Mutating a nanobody against a VOC family protein

The target, a VOC family protein from Actinomycetota, posed a problem of mixed chemistry. The site centred on a helix in which small and hydrophobic side chains lay among aspartates and glutamates, with strands and loops alongside. A nanobody had to cover the nonpolar surface without leaving nearby carboxylates stripped of water and short of partners. All structures and binding outcomes here were computed predictions, and none was measured.

Target sequence: MAIHHLQLWVPDLVRAEESWGWLLDRLGFTLARRWDDGLVWRKDGTGIVIEASPDMVPGMLHSRLRPGLNHVAFHVDGPDEVAAIVLEAADHGWAALPGDDRHPLPSDTSVAYLEDRDGFEVELIAPTDG

Starting nanobody: QVQLQESGGGLVQAGGSLRLSCAASGRTFSKYVMGWFRKAPGKEREFVAAISPDGVKKYYADSVKGRFAFSRDNAKNTVYLQMNSLKPEDTAVYYCVAVVVLRSARLGKEPLFYWGQGTQVTVSS

Predicted starting complex, target first:
């Protein structure tokens, strides 16, 4: 396990729990900790922290088009599950993004891209079943 | 040209049943995940159900679990949504959807989804 955790600061914890919480649970993460300003989901030793930190600069919004975080990619077991998650996600604050051929991927993978209401992008990536 | 055509909508009393069909033409959809969405007036389009290409794995929104059953007949390029124990809150236009582009070689060259035109379901109390 190369990454211990990823910490994301969000403007609205309730909205983020609705989107990120659903997605992480659907991907097999388990809610491990909750405090007044944040939540942690864990799977296989990796943590995703969602926090509305009081240290956050007021009025600043996330943008994947600035230097910083563009997206987070998650493993999914297969392409059928990727497609199902994309359809389900529409009810949980995620919108499907069109693909982009400017980011080359291995030819043996299947991917989809989702964006939440705060502009965070997630990539779901699975091996193509043969 | 690829088309998804829904049928089987109509007016039904609460507690009743309807079976929606979605027939595809212009290409075979047997290798794709298929789904249903619905849109009620004043609401955003919401997920109803999805089905794997072989028909074995089925996914349902919590609001319809145990009442709706999704199936497919790949020989007829058609999917079905059996809707039982219908409630007034199930009233909506129901749309069939196919998830097409999941491979990197097709990104940006084909739509991610093909949508049907919708069929009205009205459940009266």
């Amino acid at each position: 396990m190369a990454i211990h955790h990823l910490q994301l600061w969000v403007p609205d914890l309730v909205r983020a729990e609705e989107s990120w919480g659903w997605l992480l649970d659907r991907l097999g993460f388990t809610l491990a900790r909750r405090w007044d300003d944040g939540l942690v989901w864990r799977k296989d030793g990796t943590g995703i922290v969602i926090e509305a930190s009081p240290d956050m600069v007021p009025g600043m919004l996330h943008s994947r088009l600035r230097p910083g975080l563009n997206h987070v990619a998650f493993h999914v077991d297969g392409p059928d599950e990727v497609a199902a998650i994309v359809l389900e996600a529409a009810d949980h604050g995620w919108a499907a993004l069109p693909g982009d051929d400017r980011h080359p991927l291995p030819s043996d993978t299947s991917v989809a891209y989702l964006e939440d209401r705060d502009g965070f992008e997630v990539e779901l990536i699975a091996p193509t079943d043969g | 040209q690829v088309q998804l055509q829904e049928s089987g909508g109509g007016l039904v009393q609460a507690g009743g049943s309807l079976r929606l069909s979605c027939a595809a033409s212009g290409r075979t959809f047997s290798k794709y995940v298929m789904g249903w969405f619905r849109k009620a007036p004043g609401k955003e389009r919401e997920f109803v159900a999805a089905i794997s290409p072989d028909g074995v794995k089925k996914y349902y929104a919590d609001s319809v679990k145990g009442r709706f059953a999704f199936s497919r007949d790949n020989a007829k390029n058609t999917v079905y949504l059996q809707m039982n124990s219908l409630k007034p809150e199930d009233t909506a236009v129901y749309y069939c959807v196919a998830v097409v582009v999941l491979r990197s070689a097709r990104l940006g060259k084909e739509p991610l989804f093909y949508w049907g035109q919708g069929t009205q379901v009205t459940v009266s109390s």

Numbering runs sequentially along each chain rather than by an antibody scheme. Every mutation was in the binder, and each trial was built on and compared with the reference, the best design up to that point.

Trial 1. M34D in CDR1 and L112N in CDR3 replaced residues that only grazed the target, at L87 and at A96 and L97 respectively. The variant was predicted to bind far less tightly than the reference. Neither new residue made a steady contact. Position 34 usually points into a nanobody's core, so an aspartate there may have disturbed the fold.

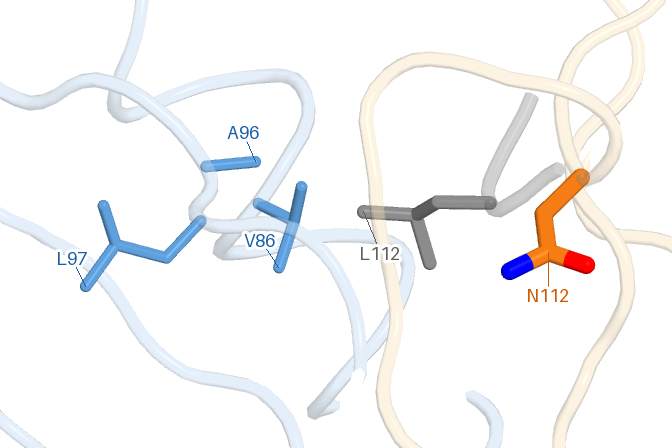
L112N near target V86, A96 and L97, with the old side chain gray, the new one orange and target residues blue. The close-ups each come from a single predicted structure, whose polar contacts are dashed; some don't hold up in repeat predictions, and the text doesn't count them.

Trial 2. P53G and Y59F changed CDR2, and L112Y and F113Q changed CDR3. On the target, the proline had rested on D80, the tyrosine had hydrogen-bonded to E81, the leucine had brushed A96 and L97, and the phenylalanine had covered V86, L87 and A96. This was a much weaker predicted hit, with no reliable pose. Losing both a hydrogen-bonding hydroxyl and a hydrophobic ring was a plausible cause.

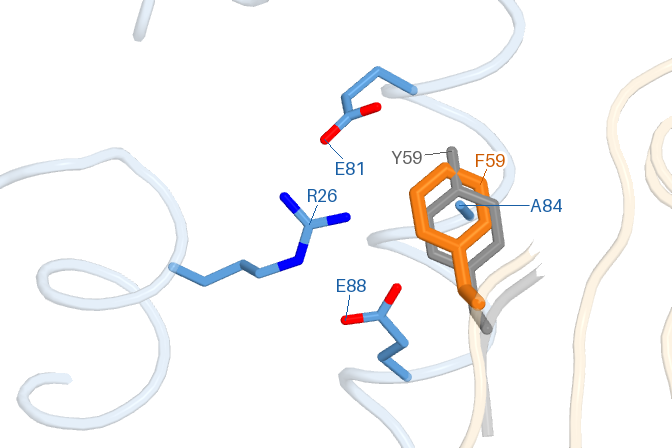
Y59F with target R26, E81, A84 and E88.

Trial 3. M34R, G35I, V99L and F113Y altered four residues that all touched target L87, the first two only lightly. Against the reference, predicted binding was far weaker. No convincing complex emerged. Every replacement was larger, so crowding around that leucine or within the nanobody seemed likely.

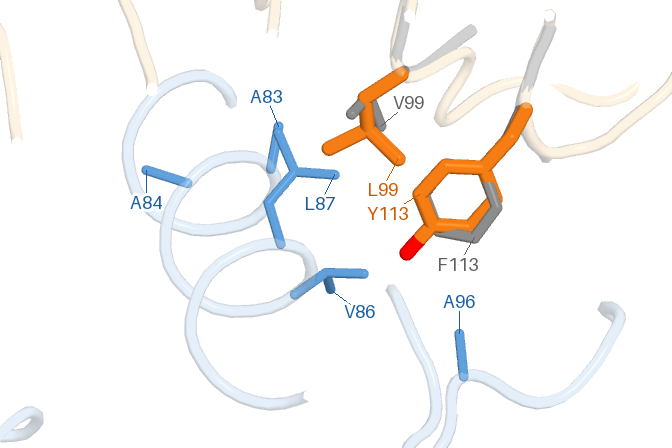
F113Y and V99L overlaid on the earlier pose, with target A83, A84, V86, L87 and A96.

Trial 4. P53S replaced the proline on target D80, V100I changed a CDR3 residue with no steady contact, and L102R replaced one that packed on target V111 and shared a backbone hydrogen bond with it. The mutations boosted predicted affinity, and all three were carried forward. The pose shifted: binder S53 hydrogen-bonded to target D80 through both backbone and side chain, and binder K57 gained a salt bridge to target E81. Serine offers an amide NH and a hydroxyl that proline lacks, which may have outweighed the new arginine's looser hold on target V111.

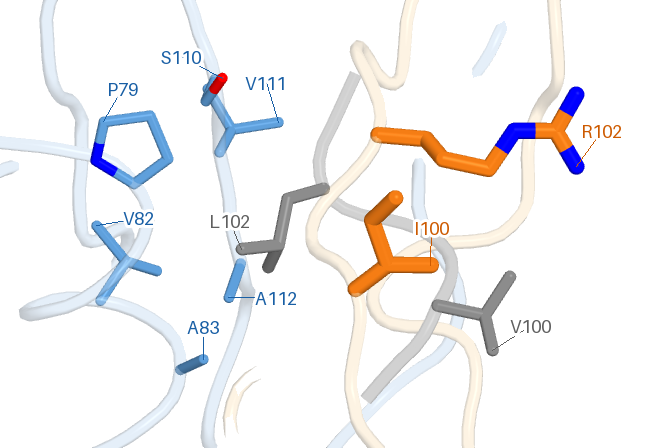
L102R and V100I near target P79, V82, A83, S110, V111 and A112.

Trial 5. S53G removed the hydroxyl bonded to target D80, D54E lengthened a residue skimming the same aspartate, and R103I replaced an arginine lying loosely along target S107 to T109 and T128. The variant was expected to bind less tightly than the reference. The glycine kept only the backbone hydrogen bond, and the other two contacts stayed marginal. The missing hydroxyl was the simplest explanation, though it was not tested alone.

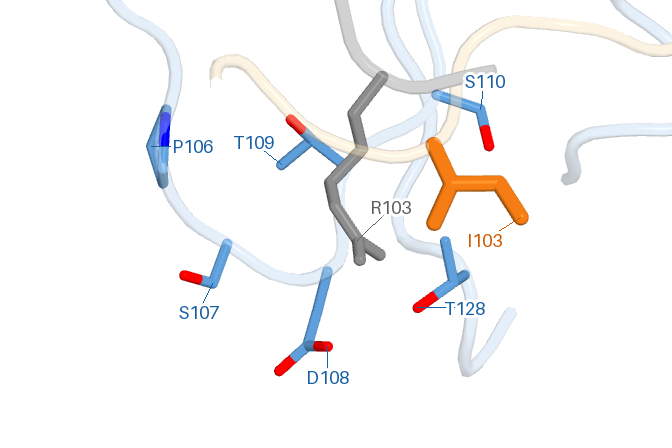
R103I beside target P106 to S110 and T128.

Trial 6. L107E and E110G changed CDR3, where the leucine by then had no steady contact and the glutamate brushed target L97, P98 and G99. The result was a stronger predicted hit and became the reference. The new glutamate found no partner, the glycine grazed target G99 and V111, and binder R103 settled onto target T128. Glycine may have let the loop relax, but the contacts explained little.

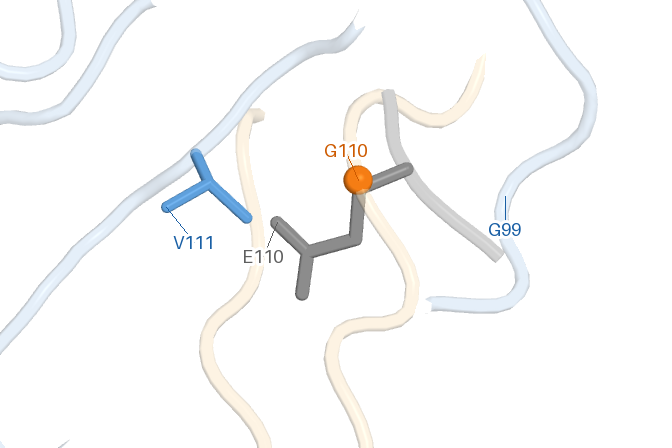
E110G beside target G99 and V111.

Trial 7. Y59K replaced the tyrosine that packed on target R26, E81, A84 and E88 and hydrogen-bonded to E81, while S104E replaced a serine just touching target L105. Predicted binding was weaker than the reference's. The lysine still packed on target E88 but lost the hydrogen bond and brought positive charge near target R26, and the glutamate made no steady contact. A flexible cation was probably a poor substitute for the broad, neutral ring.

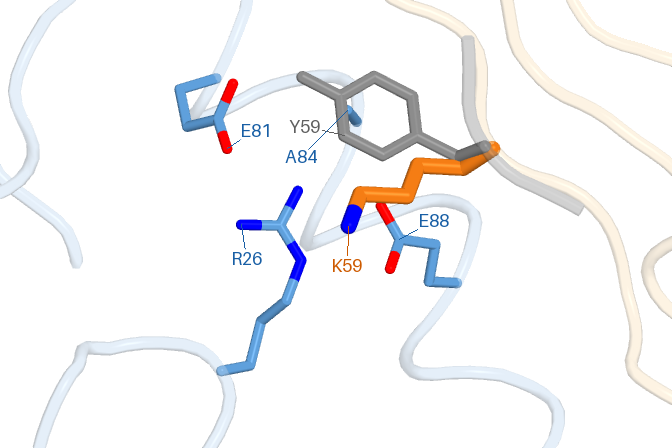
Y59K among target R26, E81, A84 and E88.

Trial 8. S52Y and S53Y replaced the two serines against target D80, and Y59D replaced the tyrosine bonded to target E81. The mutations severely compromised predicted affinity, leaving no dependable pose. Two rings probably overfilled the space by the target's aspartate, and the added carboxylate would have faced its glutamates.

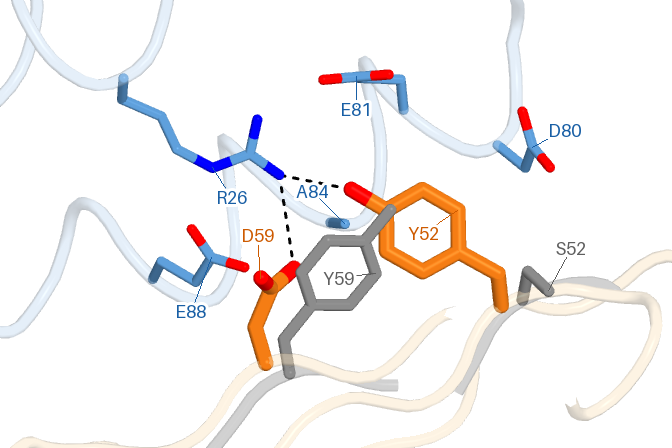
Y59D and S52Y with target R26, D80, E81, A84 and E88.

Trial 9. K57R and Y59F changed both partners of target E81, while R102V and R103Y replaced arginines that brushed target S110 and V111 and packed on target D108 and T128, respectively. The variant was predicted to bind less tightly. Binder R57 preserved the salt bridge, but the phenylalanine lost contact with target E81, and both CDR3 replacements touched little or nothing. The lost hydroxyl, the lost arginines or both could have been responsible.

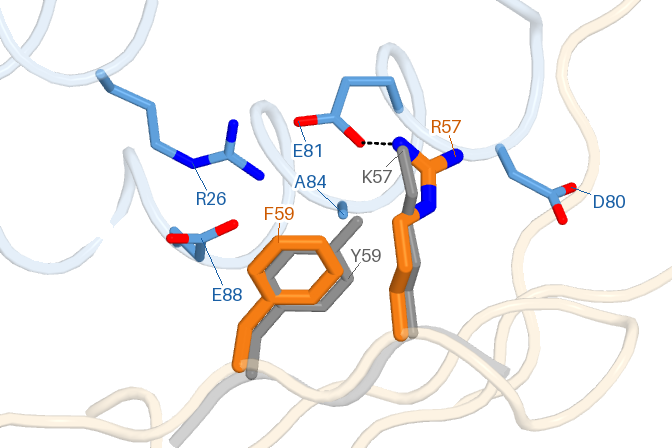
Y59F and K57R with target R26, D80, E81, A84 and E88.

Trial 10. K57R returned at the salt bridge, with K58T at a position lacking steady contact, V101I against target V82, A83, S110 and V111, and K109I where the backbone bonded to target G99. This was a stronger predicted hit, and all four entered the reference. The salt bridge persisted, and binder I101 reached target P79 while giving up V111. Binder I109 lost the backbone bond and lightly touched target G99, D100, L105 and V111. Added nonpolar coverage may have helped, though no single mutation could be credited.

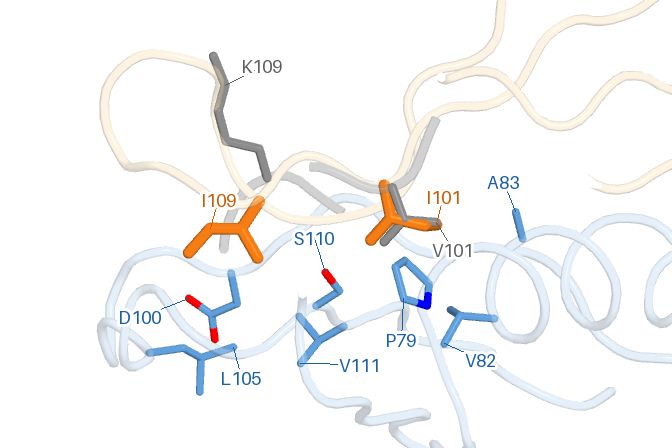
V101I and K109I near target P79, V82, A83, D100, L105, S110 and V111.

Trial 11. R57N, I101Q and F113S replaced the salt bridge to target E81, the isoleucine over target P79, V82, A83 and S110, and the ring over target V86, L87 and A96. Relative to the reference, predicted binding was far weaker. Only the glutamine retained a steady contact, with target P79. Neutral polar groups apparently could replace neither the charge nor the hydrophobic packing.

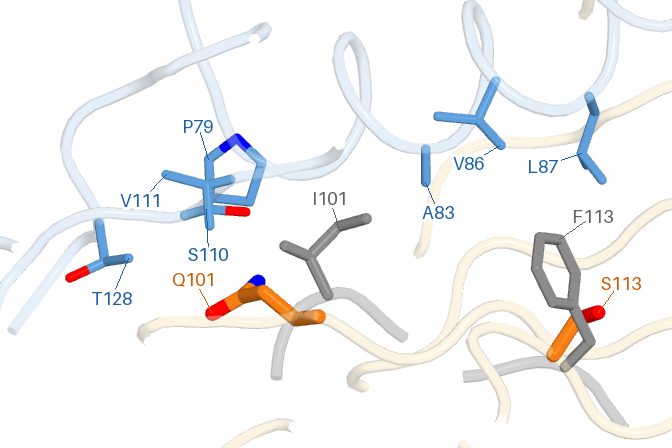
I101Q and F113S with target P79, A83, V86, L87, S110, V111 and T128.

Trial 12. T28G in CDR1 and A105S in CDR3 changed residues without steady target contacts. The mutations left predicted affinity about the same, and the reference stood. Both positions remained off the interface, which probably explained the tolerance, although binder I109 packed more closely on target V111.

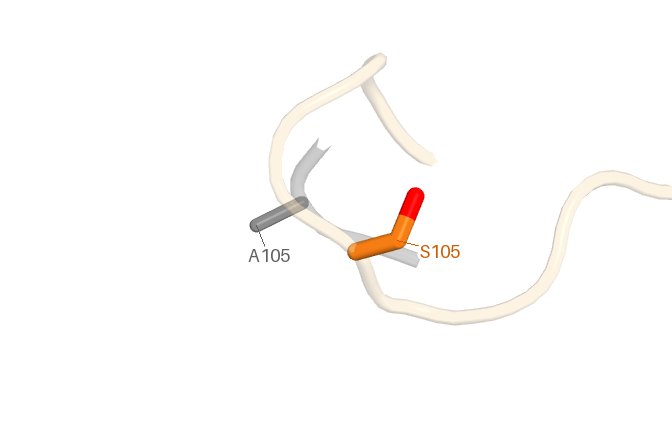
A105S, with no target residue close enough to draw.

Trial 13. V33F enlarged the CDR1 valine on target D80 and A83, S52R replaced a serine on target D80, and Y59R replaced the tyrosine at target E81. The variant was expected to bind far less tightly. In a shifted pose, the new arginines formed salt bridges with target D80, E81 and D129, but binder R59 lay near target R26. Framework F37 and F47 lost their packing on target A90 and L87, respectively. The extra bulk seemed to have displaced the binder, at a cost that salt bridges did not repay.

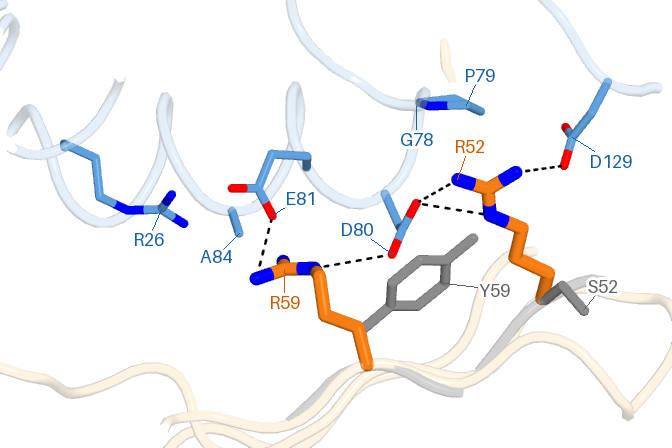
Y59R and S52R, with the old binder overlaid on the new pose, near target R26, G78 to E81, A84 and D129.

Trial 14. V33I and S53V altered two residues against target D80, while I109V and G110S altered two that grazed target V111. This was a much weaker predicted hit. Binder V53 merely packed on target D80, without either hydrogen bond, and binder V97 and V99 lost contact with target L87 and A83, respectively. A restored backbone bond from position 109 to target G99 apparently could not compensate for the looser grip on the helix.

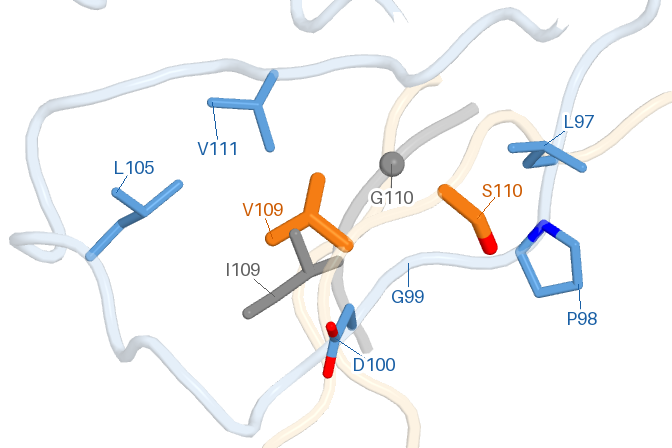
I109V and G110S beside target L97 to D100, L105 and V111.

Trial 15. A50L and I109V changed light contacts with target L87 and around target G99, Y59W replaced the tyrosine at target E81, and F113G removed the ring over target V86, L87 and A96. Predicted binding fell far below the reference's, with no trustworthy pose. Crowding CDR2 while emptying a hydrophobic contact in CDR3 could account for this.

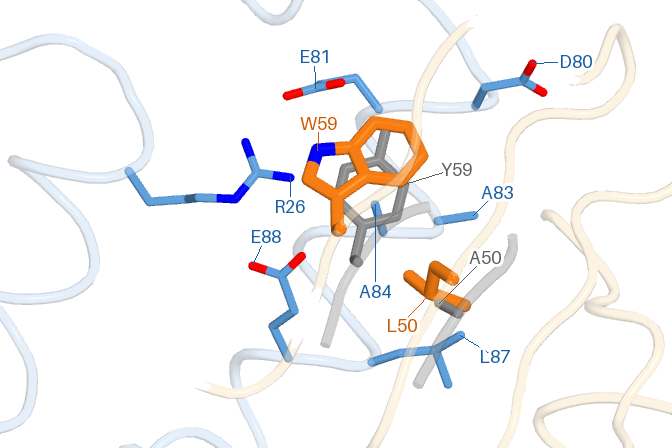
Y59W and A50L with target R26, D80, E81, A83, A84, L87 and E88.

Trial 16. V33L and S52T enlarged residues on target D80, A50G trimmed one grazing target L87, and P111R replaced the CDR3 proline on target A112. The mutations sharply reduced predicted affinity, and the binder could not be placed with confidence. Arginine may have suited neither the loop's shape nor its nonpolar neighbours, but the cause remained unresolved.

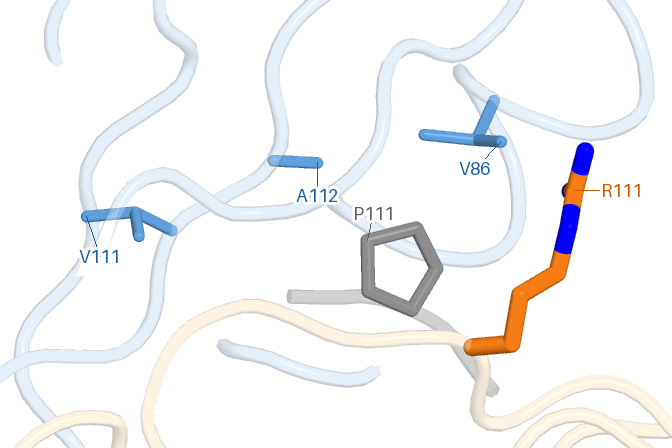
P111R overlaid on the earlier pose, with target V86, V111 and A112.

Trial 17. S53P and I101V restored starting residues at target D80 and near target P79, R57W replaced the salt bridge to target E81, and G108S changed a residue without steady contact. The variant was predicted to bind far less tightly, and its pose was uncertain. Because the starting design had accommodated both restored residues, suspicion fell on the tryptophan, or on losing polar partners for both acids together.

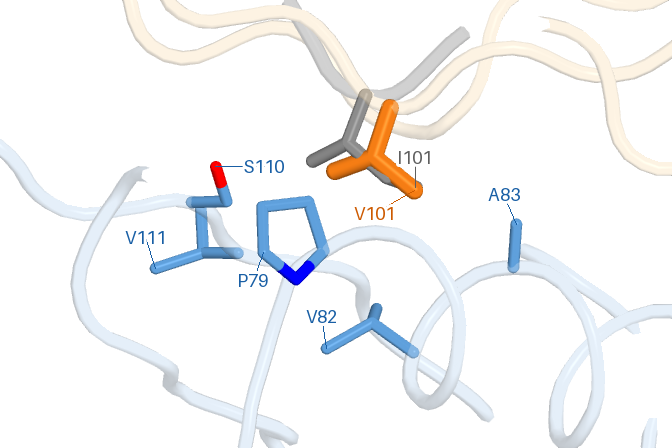
I101V with target P79, V82, A83, S110 and V111.

The best design overall came from trial 10 and carried P53S, K57R, K58T, V100I, V101I, L102R, L107E, K109I and E110G. It had a confidently modelled interface and was predicted to bind far better than the starting nanobody.

Final sequence: QVQLQESGGGLVQAGGSLRLSCAASGRTFSKYVMGWFRKAPGKEREFVAAISSDGVRTYYADSVKGRFAFSRDNAKNTVYLQMNSLKPEDTAVYYCVAVIIRRSAREGIGPLFYWGQGTQVTVSS

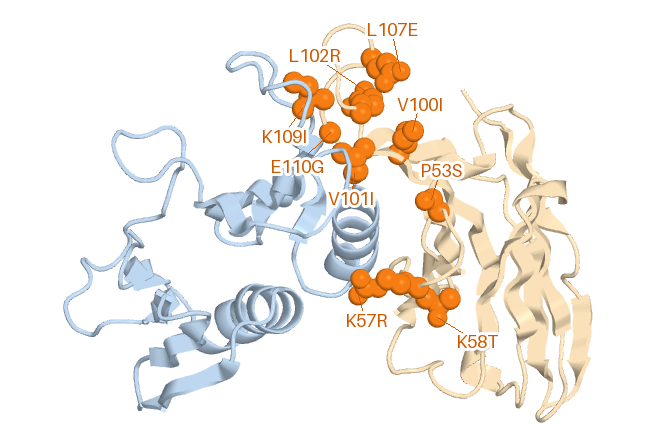
The final complex, with the target pale blue, the binder pale orange and side chains differing from the start as orange spheres.

The predictions favored well-placed polar partners at the helix's acidic start: serine at binder position 53 for target D80, and lysine or arginine at 57 with tyrosine at 59 for target E81. Along the rest of the helix they favored close hydrophobic packing. Binder F37, F47, V97, V99 and F113 surrounded target L87, while binder V33 and I101 covered target A83 and its neighbours.

They disfavored extra bulk at binder positions 33 and 52, charge at 59, and loss of the phenylalanine at 113. Since mutations always came in groups, these preferences remained inferences, but designs fared best when they satisfied the target's carboxylates while keeping its nonpolar face covered.